Side-chain replacements in a nanobody designed against a NUDIX domain-containing protein

The starting design was a 118-residue nanobody (VHH), modelled with its CDR2 lying along a strand of the target, a NUDIX domain-containing protein. All structures and binding outcomes described here were computed, and none was measured. Residues are numbered sequentially along each chain, not by an antibody scheme.

Target sequence: MTATTARCLIRDLDELLVEEVADPDEGRVYRPLGRDVRADESPEEAVREAFRETLGVDLSWVTVLGDYDGVRVFEASVDDSWLYDETGVTVYDPDTEETTRLAWLHVEDFEKYGEVLRPEGLLDDL

Starting design: EVQLVESGGGLVQPGGSLTLSCAASGSTSGIVLMAWYRQAPGKKRELVAGILSSGILLYADSVKGRFTISRDNAKNSVYLQMNSLRAEDTAVYYCAVGLRRPGTNIHWGQGTLVTVSS

Co-folded model of the target and the binder:
């Protein structure tokens, strides 16, 4: 019941907003945006803050999709945002010097063309 | 209301450079995103680069490494340094600001044409 990580899936038709992550075993994998849950917040608060802090957007219609090995995954909407206008964008945080690549990937990229969606089990519930 | 004035467009040879400028005026409190978009003939308008109020920078994959966005908060201005320009960068470039909101609230400039041609 206690999630240590919270992530939130945004859908546009059959496309999913995901971030690209390097995996030691799989190479490139993808996951919904999110972050670790802090001791003083709920998993939902964590995803709302992650989107606000990283992308400057507010989430609407947040609902739980499921729990996957300690990861709580939500689904939500972002109304009328720059996010829907791009197929790929790099997010750079100059304070941490971290770079994140965001992309809209079609569900078929995972089902038919070998891209890996994390956490495991998430794709089966879509 | 926010008013946006772009400048800096023009004709440049491939491999060349341009700097676009955009000054925002009016009701600028509540801006969470200042950005450049572009639209080539027959294509959708696309984000090129943006800067969030948090300081986070956004770059489209097609321009990463060639374009740099920056902001001068004292002047409420955003700049796009475009280097290593290619023919596919030819487009009308629009300054845009996003306001904190529920619902849509993107304000657009009039656009400035960039042509990359021999």
């Amino acid at each position: 019941m206690t999630a240590t990580t919270a992530r939130c899936l945004i859908r546009d038709l059959d496309e999913l907003l995901v971030e690209e992550v390097a995996d030691p075993d799989e190479g490139r994998v993808y996951r919904p945006l999110g972050r670790d849950v802090r001791a003083d917040e709920s998993p939902e608060e964590a995803v709302r803050e992650a989107f606000r802090e990283t992308l400057g957007v507010d989430l609407s219609w947040v609902t739980v999709l499921g729990d996957y090995d300690g990861v709580r995954v939500f689904e939500a909407s972002v109304d009328d945002s720059w996010l829907y206008d791009e197929t790929g964008v790099t997010v750079y945080d100059p304070d941490t010097e971290e770079t994140t690549r965001l992309a809209w990937l079609h569900v078929e990229d995972f089902e038919k063309y070998g891209e890996v969606l994390r956490p495991e089990g998430l794709l089966d519930d879509l | 209301e926010v008013q946006l004035v772009e400048s800096g467009g023009g004709l440049v040879q491939p491999g060349g450079s341009l700097t676009l400028s955009c000054a925002a005026s009016g009701s600028t409190s509540g801006i969470v995103l200042m950005a450049w978009y572009r639209q080539a003939p027959g294509k959708k308008r696309e984000l090129v680069a943006g800067i969030l109020s948090s300081g986070i920078l956004l770059y489209a994959d097609s321009v990463k490494g060639r374009f740099t966005i920056s902001r001068d908060n004292a002047k409420n201005s955003v700049y796009l340094q475009m280097n290593s320009l290619r023919a596919e960068d030819t487009a009308v470039y629009y300054c845009a600001v996003g306001l904190r909101r529920p619902g849509t609230n993107i304000h657009w400039g009039q656009g400035t044409l960039v042509t990359v041609s021999s």

Binder Leu57 and Tyr59 formed backbone-to-backbone hydrogen bonds with target Tyr92 and Thr90, respectively. Between them, Leu58 lay against target Val91 and Trp82, and binder Leu33 met the same tryptophan. Binder Leu52 rested on target Leu55, and binder Ile56 on target Asp93. From the framework, Leu47 contacted target Glu86, Lys64 leaned on target Thr90, and Asp61 formed a salt bridge with target Arg101. Each mutant was made from, and compared with, the best design so far, termed the incumbent.

In mutant 1, introducing Arg101 to Leu into the binder left its predicted grip on the target about the same. This CDR3 arginine had only grazed target Asp79 and Asp80, and the leucine made no lasting contact, so the positive charge apparently contributed little. The starting design remained the incumbent.

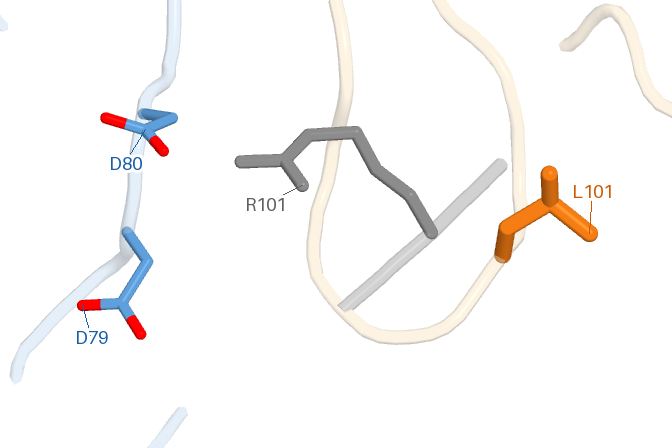
Binder Arg101 to Leu near target Asp79 and Asp80, with the old side chain gray, the new one orange and target residues blue. Each close-up shows one of several predicted models, with close polar atoms joined by dashes; some don't hold up in repeat predictions, and the text doesn't count them.

When the binder underwent Tyr59 to Ile in mutant 2, its complex was predicted to form about as readily. Isoleucine kept the hydrogen bond with target Thr90, which joins the two backbones and so does not require an aromatic ring. The replacement was not retained.

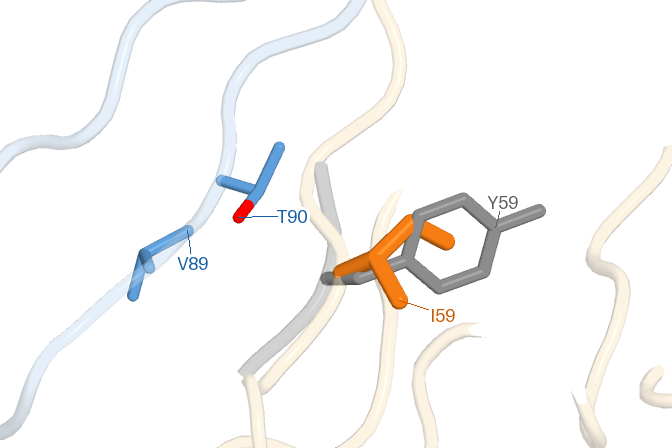
Binder Tyr59 to Ile, with target Val89 and Thr90.

Mutant 3 combined Gly55 to Tyr, Leu57 to Val and Thr104 to Tyr, and its computed affinity was far lower than the incumbent's. Previously, Gly55 had brushed target Pro94, Leu57 had lain against target Tyr92, and Thr104 had had no stable partner. The mutant could not be placed reliably on the target and was discarded. A large ring replacing glycine may have strained the CDR2 turn, or the shorter valine may have covered Tyr92 less well, but the effects could not be separated.

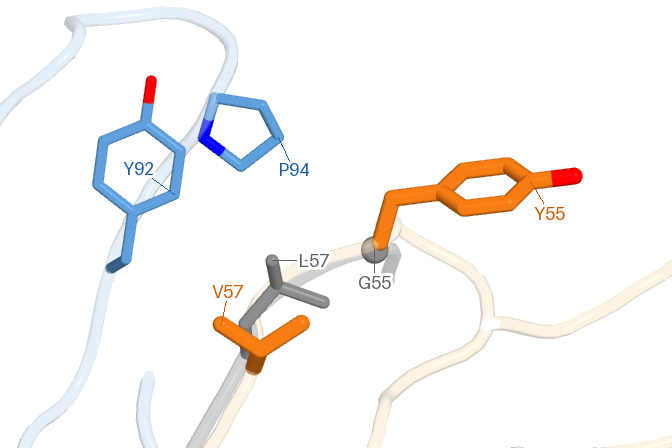
Binder Leu57 to Val and Gly55 to Tyr, with target Tyr92 and Pro94.

For mutant 4, Arg100 to Gln versus the incumbent was roughly a tie in predicted binding. Neither side chain engaged the target consistently from this CDR3 position, which may explain why losing the charge mattered little. Arginine was kept.

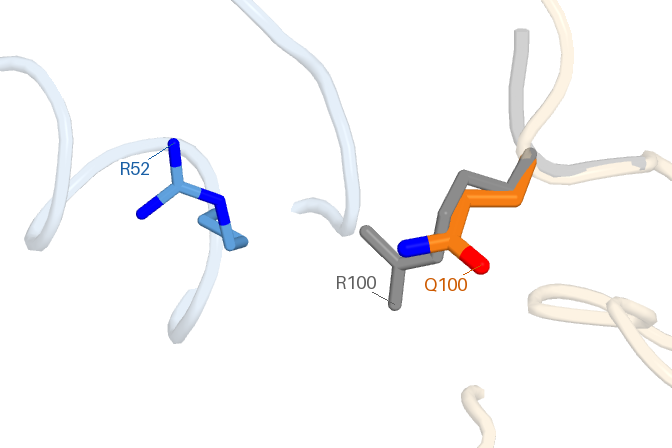
Binder Arg100 to Gln, with target Arg52.

As for Ile56 to Asp, mutant 5 ended up with far worse predicted binding and was dropped. The isoleucine had rested against target Asp93, whereas the mutant yielded no dependable arrangement of the complex. Aspartate plausibly both removed nonpolar surface and put a negative charge beside the target's own carboxylate.

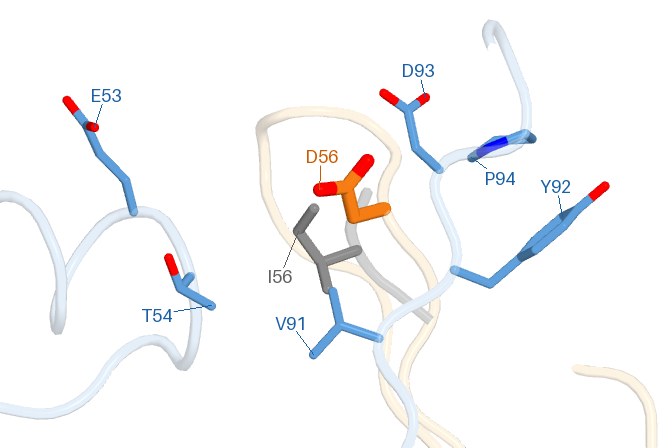
Binder Ile56 to Asp, with target Glu53, Thr54 and Val91 through Pro94.

With Gly98 to Phe in mutant 6, the modelled association improved. Glycine had made no persistent contact, but the phenylalanine ring reached from CDR3 to target Trp82, joining binder Leu33 and Leu58 around it. Fuller burial of this large aromatic side chain is a likely reason for the gain. Elsewhere, binder Ile56 gained contact with target Thr54 and binder Asp61 formed a backbone hydrogen bond with target Gly88, while binder Leu47 eased away from target Glu86. This mutant became the incumbent.

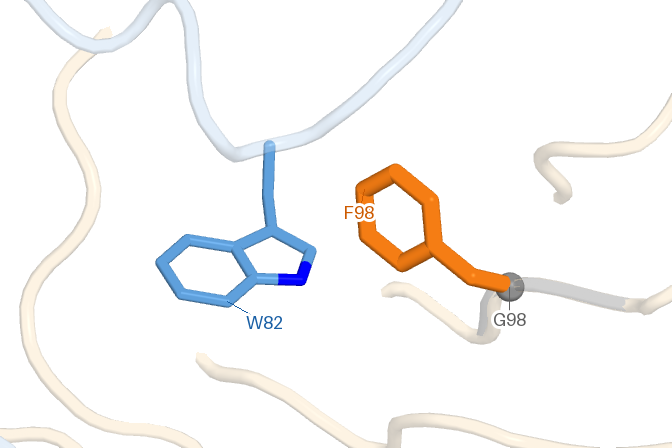
Binder Gly98 to Phe, with target Trp82.

Grafting Ser53 to Asp, Ser54 to Asn and Leu57 to Met onto the incumbent, in mutant 7, left its predicted grip essentially unchanged. Binder position 53 still lacked a steady partner, and Asn54, like the serine, only skimmed target Glu53. Methionine preserved both the backbone bond and the packing with target Tyr92, consistent with one long nonpolar side chain standing in for another. The recently gained contacts with target Thr54 and Gly88 lapsed without evident cost. The incumbent stood.

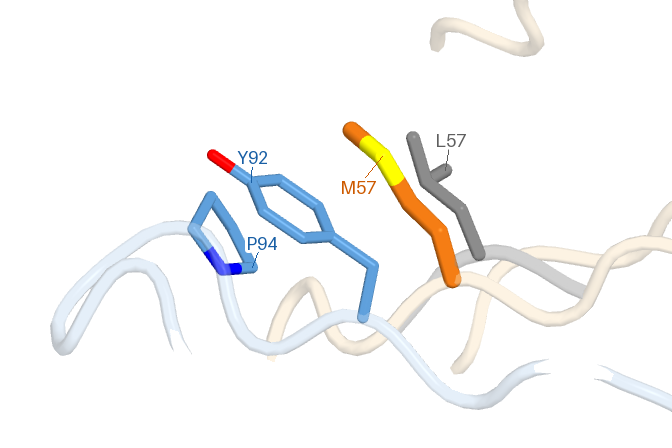
Binder Leu57 to Met, with target Tyr92 and Pro94.

When the binder underwent Leu33 to Thr, Leu57 to Met and Thr104 to Ile in mutant 8, the complex was expected to form less readily, and the set was not adopted. Leu33 had pressed against target Trp82, whereas the smaller, more polar threonine merely brushed target Leu55 and Gly56. Met57 maintained the contacts with target Tyr92, and binder position 104 remained unengaged. Reduced cover of the tryptophan was therefore the likeliest cause, although it was not tested alone and several other contacts shifted.

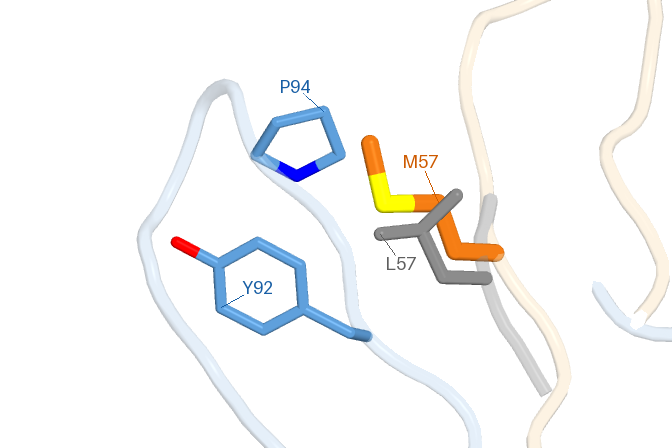
Binder Leu57 to Met beside target Tyr92 and Pro94.

Mutant 9 carried Leu52 to Ser, Leu58 to Phe and Tyr59 to Thr, and its modelled affinity appeared far lower than the incumbent's. Serine gave up the leucine's contact with target Leu55 and scarcely reached target Glu53. Phe58 kept target Val89 and Val91 but exchanged Trp82 for Thr54 and Leu55, while Thr59 preserved the backbone bond with target Thr90. Binder Leu33 also lost target Trp82, although binder Tyr37 now met it. The combination seems to have disturbed the fit of the hydrophobic center, and it was discarded.

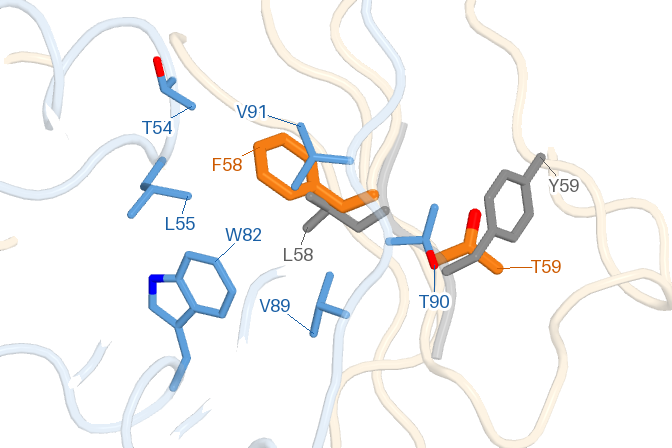
Binder Leu58 to Phe and Tyr59 to Thr, with target Thr54, Leu55, Trp82 and Val89 through Val91.

For mutant 10, comparing Leu33 to Ile, Ser54 to Asn and Leu57 to Met with the incumbent gave the mutant the advantage in predicted binding. Ile33 stayed against target Trp82, and Met57 against target Tyr92. Asn54 now formed a hydrogen bond to the backbone of target Glu53, which serine had hardly touched. Because Asn54 and Met57 had brought no gain alongside binder Asp53 in mutant 7, the benefit may have depended on the fit of isoleucine or on the combination. All three replacements were carried forward.

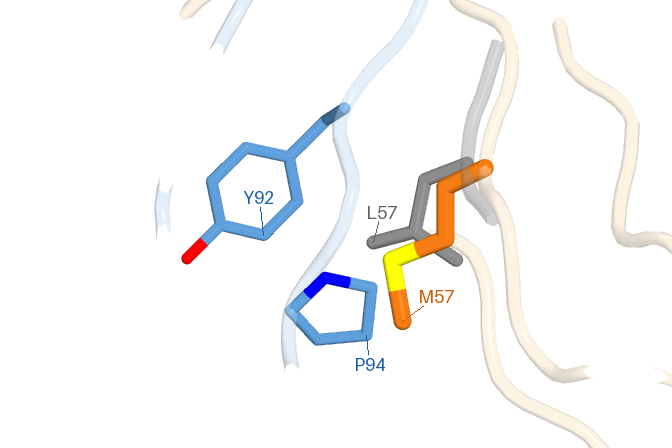
Binder Leu57 to Met, shown with target Tyr92 and Pro94.

As for Thr104 to Ile alone, mutant 11 was predicted to bind about as well as before. Neither residue held a contact with the target, so the added nonpolar surface apparently had nothing to bury itself against. The incumbent was unchanged.

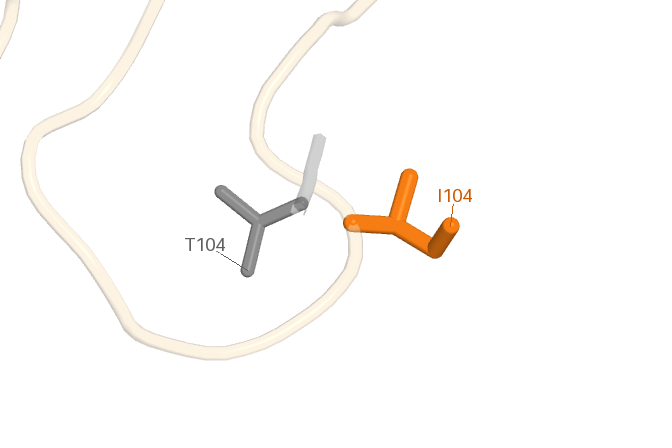
Binder Thr104 to Ile, with no target residue near enough to be drawn.

With Ile56 to His, Met57 to Trp and Pro102 to Arg in mutant 12, the computed association deteriorated sharply. Ile56 and Met57 had lain against target Asp93 and Tyr92, respectively, while Pro102 had had no regular contact. No trustworthy placement emerged for the mutant, which was set aside. Rigid rings at neighboring CDR2 positions may have crowded the pairing with the target strand, though no single replacement could be blamed.

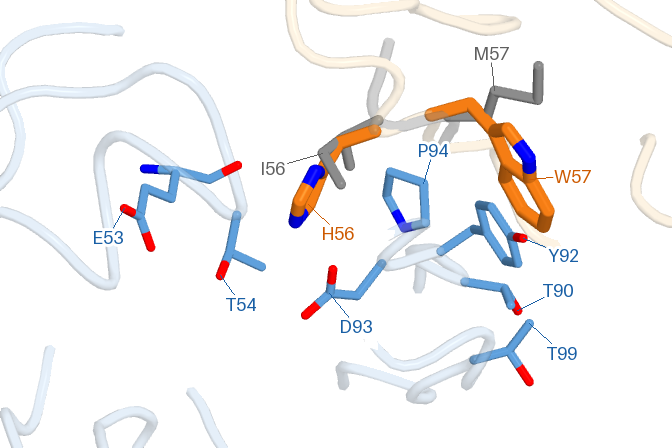
Binder Ile56 to His and Met57 to Trp, with target residues including Thr54, Tyr92, Asp93 and Pro94.

Grafting Asn54 to Tyr onto the incumbent, in mutant 13, greatly loosened its predicted grip. Asparagine had bonded to the backbone of target Glu53, in a helix, whereas with tyrosine the binder's position became uncertain. Since serine and asparagine had both been accommodated, the ring was probably too large for this site. Asn54 was retained.

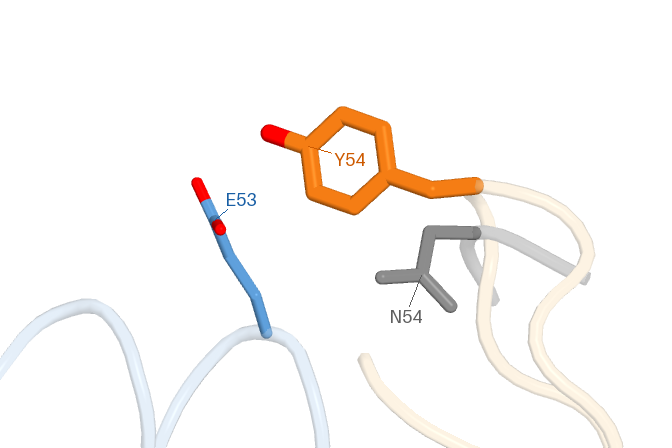
Binder Asn54 to Tyr, with target Glu53.

When the binder underwent Ser29 to Phe, Pro102 to Asp and Thr104 to Ile in mutant 14, its complex was predicted to form more readily. Binder positions 29 and 102 had no sustained contact before or after, and Ile104, neutral on its own in mutant 11, came only into glancing reach of target Gly56 and Asp80. Binder Asp61 ceased to rest on target Gly88. These contacts did not explain the gain, although altered loop shape is one possibility. The mutant became the incumbent.

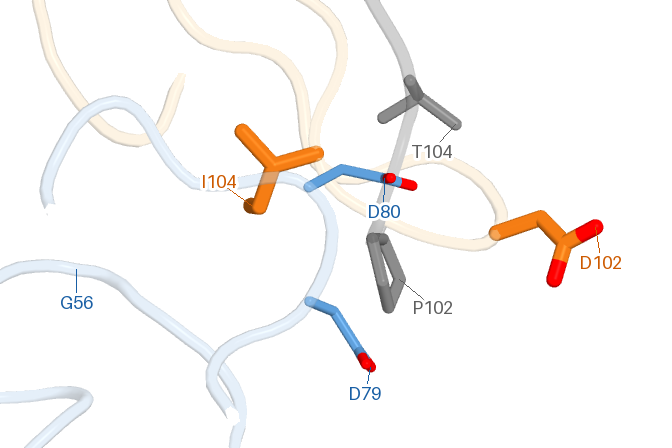
Binder Thr104 to Ile and Pro102 to Asp, with the old binder laid onto the new pose near target Gly56, Asp79 and Asp80.

Mutant 15 combined Asn54 to Tyr, Phe98 to Tyr and Arg100 to Lys, and its predicted affinity fell far below the incumbent's. In the incumbent, Asn54 bonded to target Glu53, Phe98 covered target Trp82, and Arg100 by now formed a salt bridge with target Asp58, despite lying near the like charge of target Arg52. The mutant's contacts could not be assigned reliably, and it was not kept. Tyr54 alone had been enough for a large loss in mutant 13, so the other two replacements could not be judged.

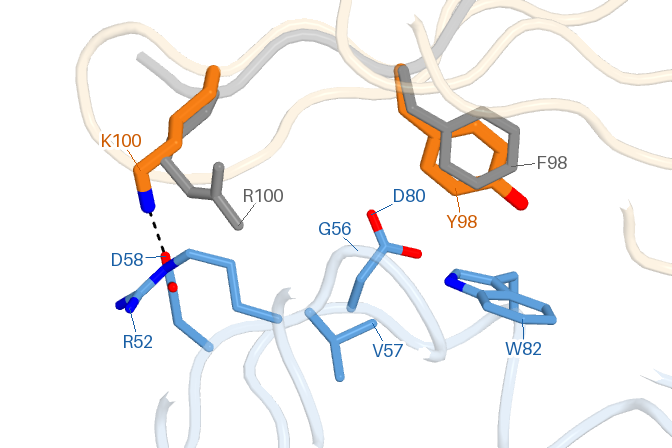
Binder Arg100 to Lys and Phe98 to Tyr, with target residues including Arg52, Asp58 and Trp82.

The best design overall was mutant 14, which was predicted to bind far better than the start and had a confidently modelled interface. It carried Ser29 to Phe, Leu33 to Ile, Ser54 to Asn, Leu57 to Met, Gly98 to Phe, Pro102 to Asp and Thr104 to Ile.

Final design: EVQLVESGGGLVQPGGSLTLSCAASGSTFGIVIMAWYRQAPGKKRELVAGILSNGIMLYADSVKGRFTISRDNAKNSVYLQMNSLRAEDTAVYYCAVFLRRDGINIHWGQGTLVTVSS

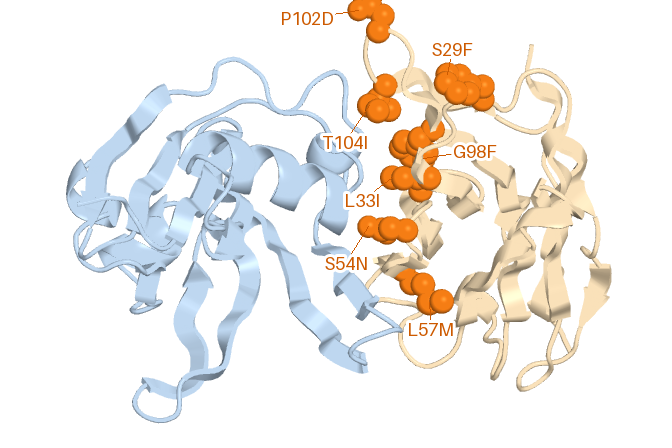
The whole final complex, with the target pale blue, the binder pale orange and side chains that differ from the start as orange spheres.

Taken together, the predictions favored a binder that paired its CDR2 backbone with target Thr90 and Tyr92 and surrounded target Trp82 with nonpolar side chains. That cover came from binder Ile33 or Leu33, Leu47, Leu58 and Phe98, the only replacement to help when made alone. Along CDR2, the models favored leucine at 52, isoleucine at 56, methionine or leucine at 57, and a compact polar residue such as asparagine at 54. Position 59, acting through its backbone, accepted tyrosine or isoleucine. Salt bridges from binder Asp61 to target Arg101 and from binder Arg100 to target Asp58 completed the interface, although their worth was not isolated.

The predictions most clearly disfavored aspartate at binder position 56 and tyrosine at 54. With less certainty, because the replacements came in groups, they also argued against small polar residues at binder positions 33 and 52, and against added rings at 55 through 58.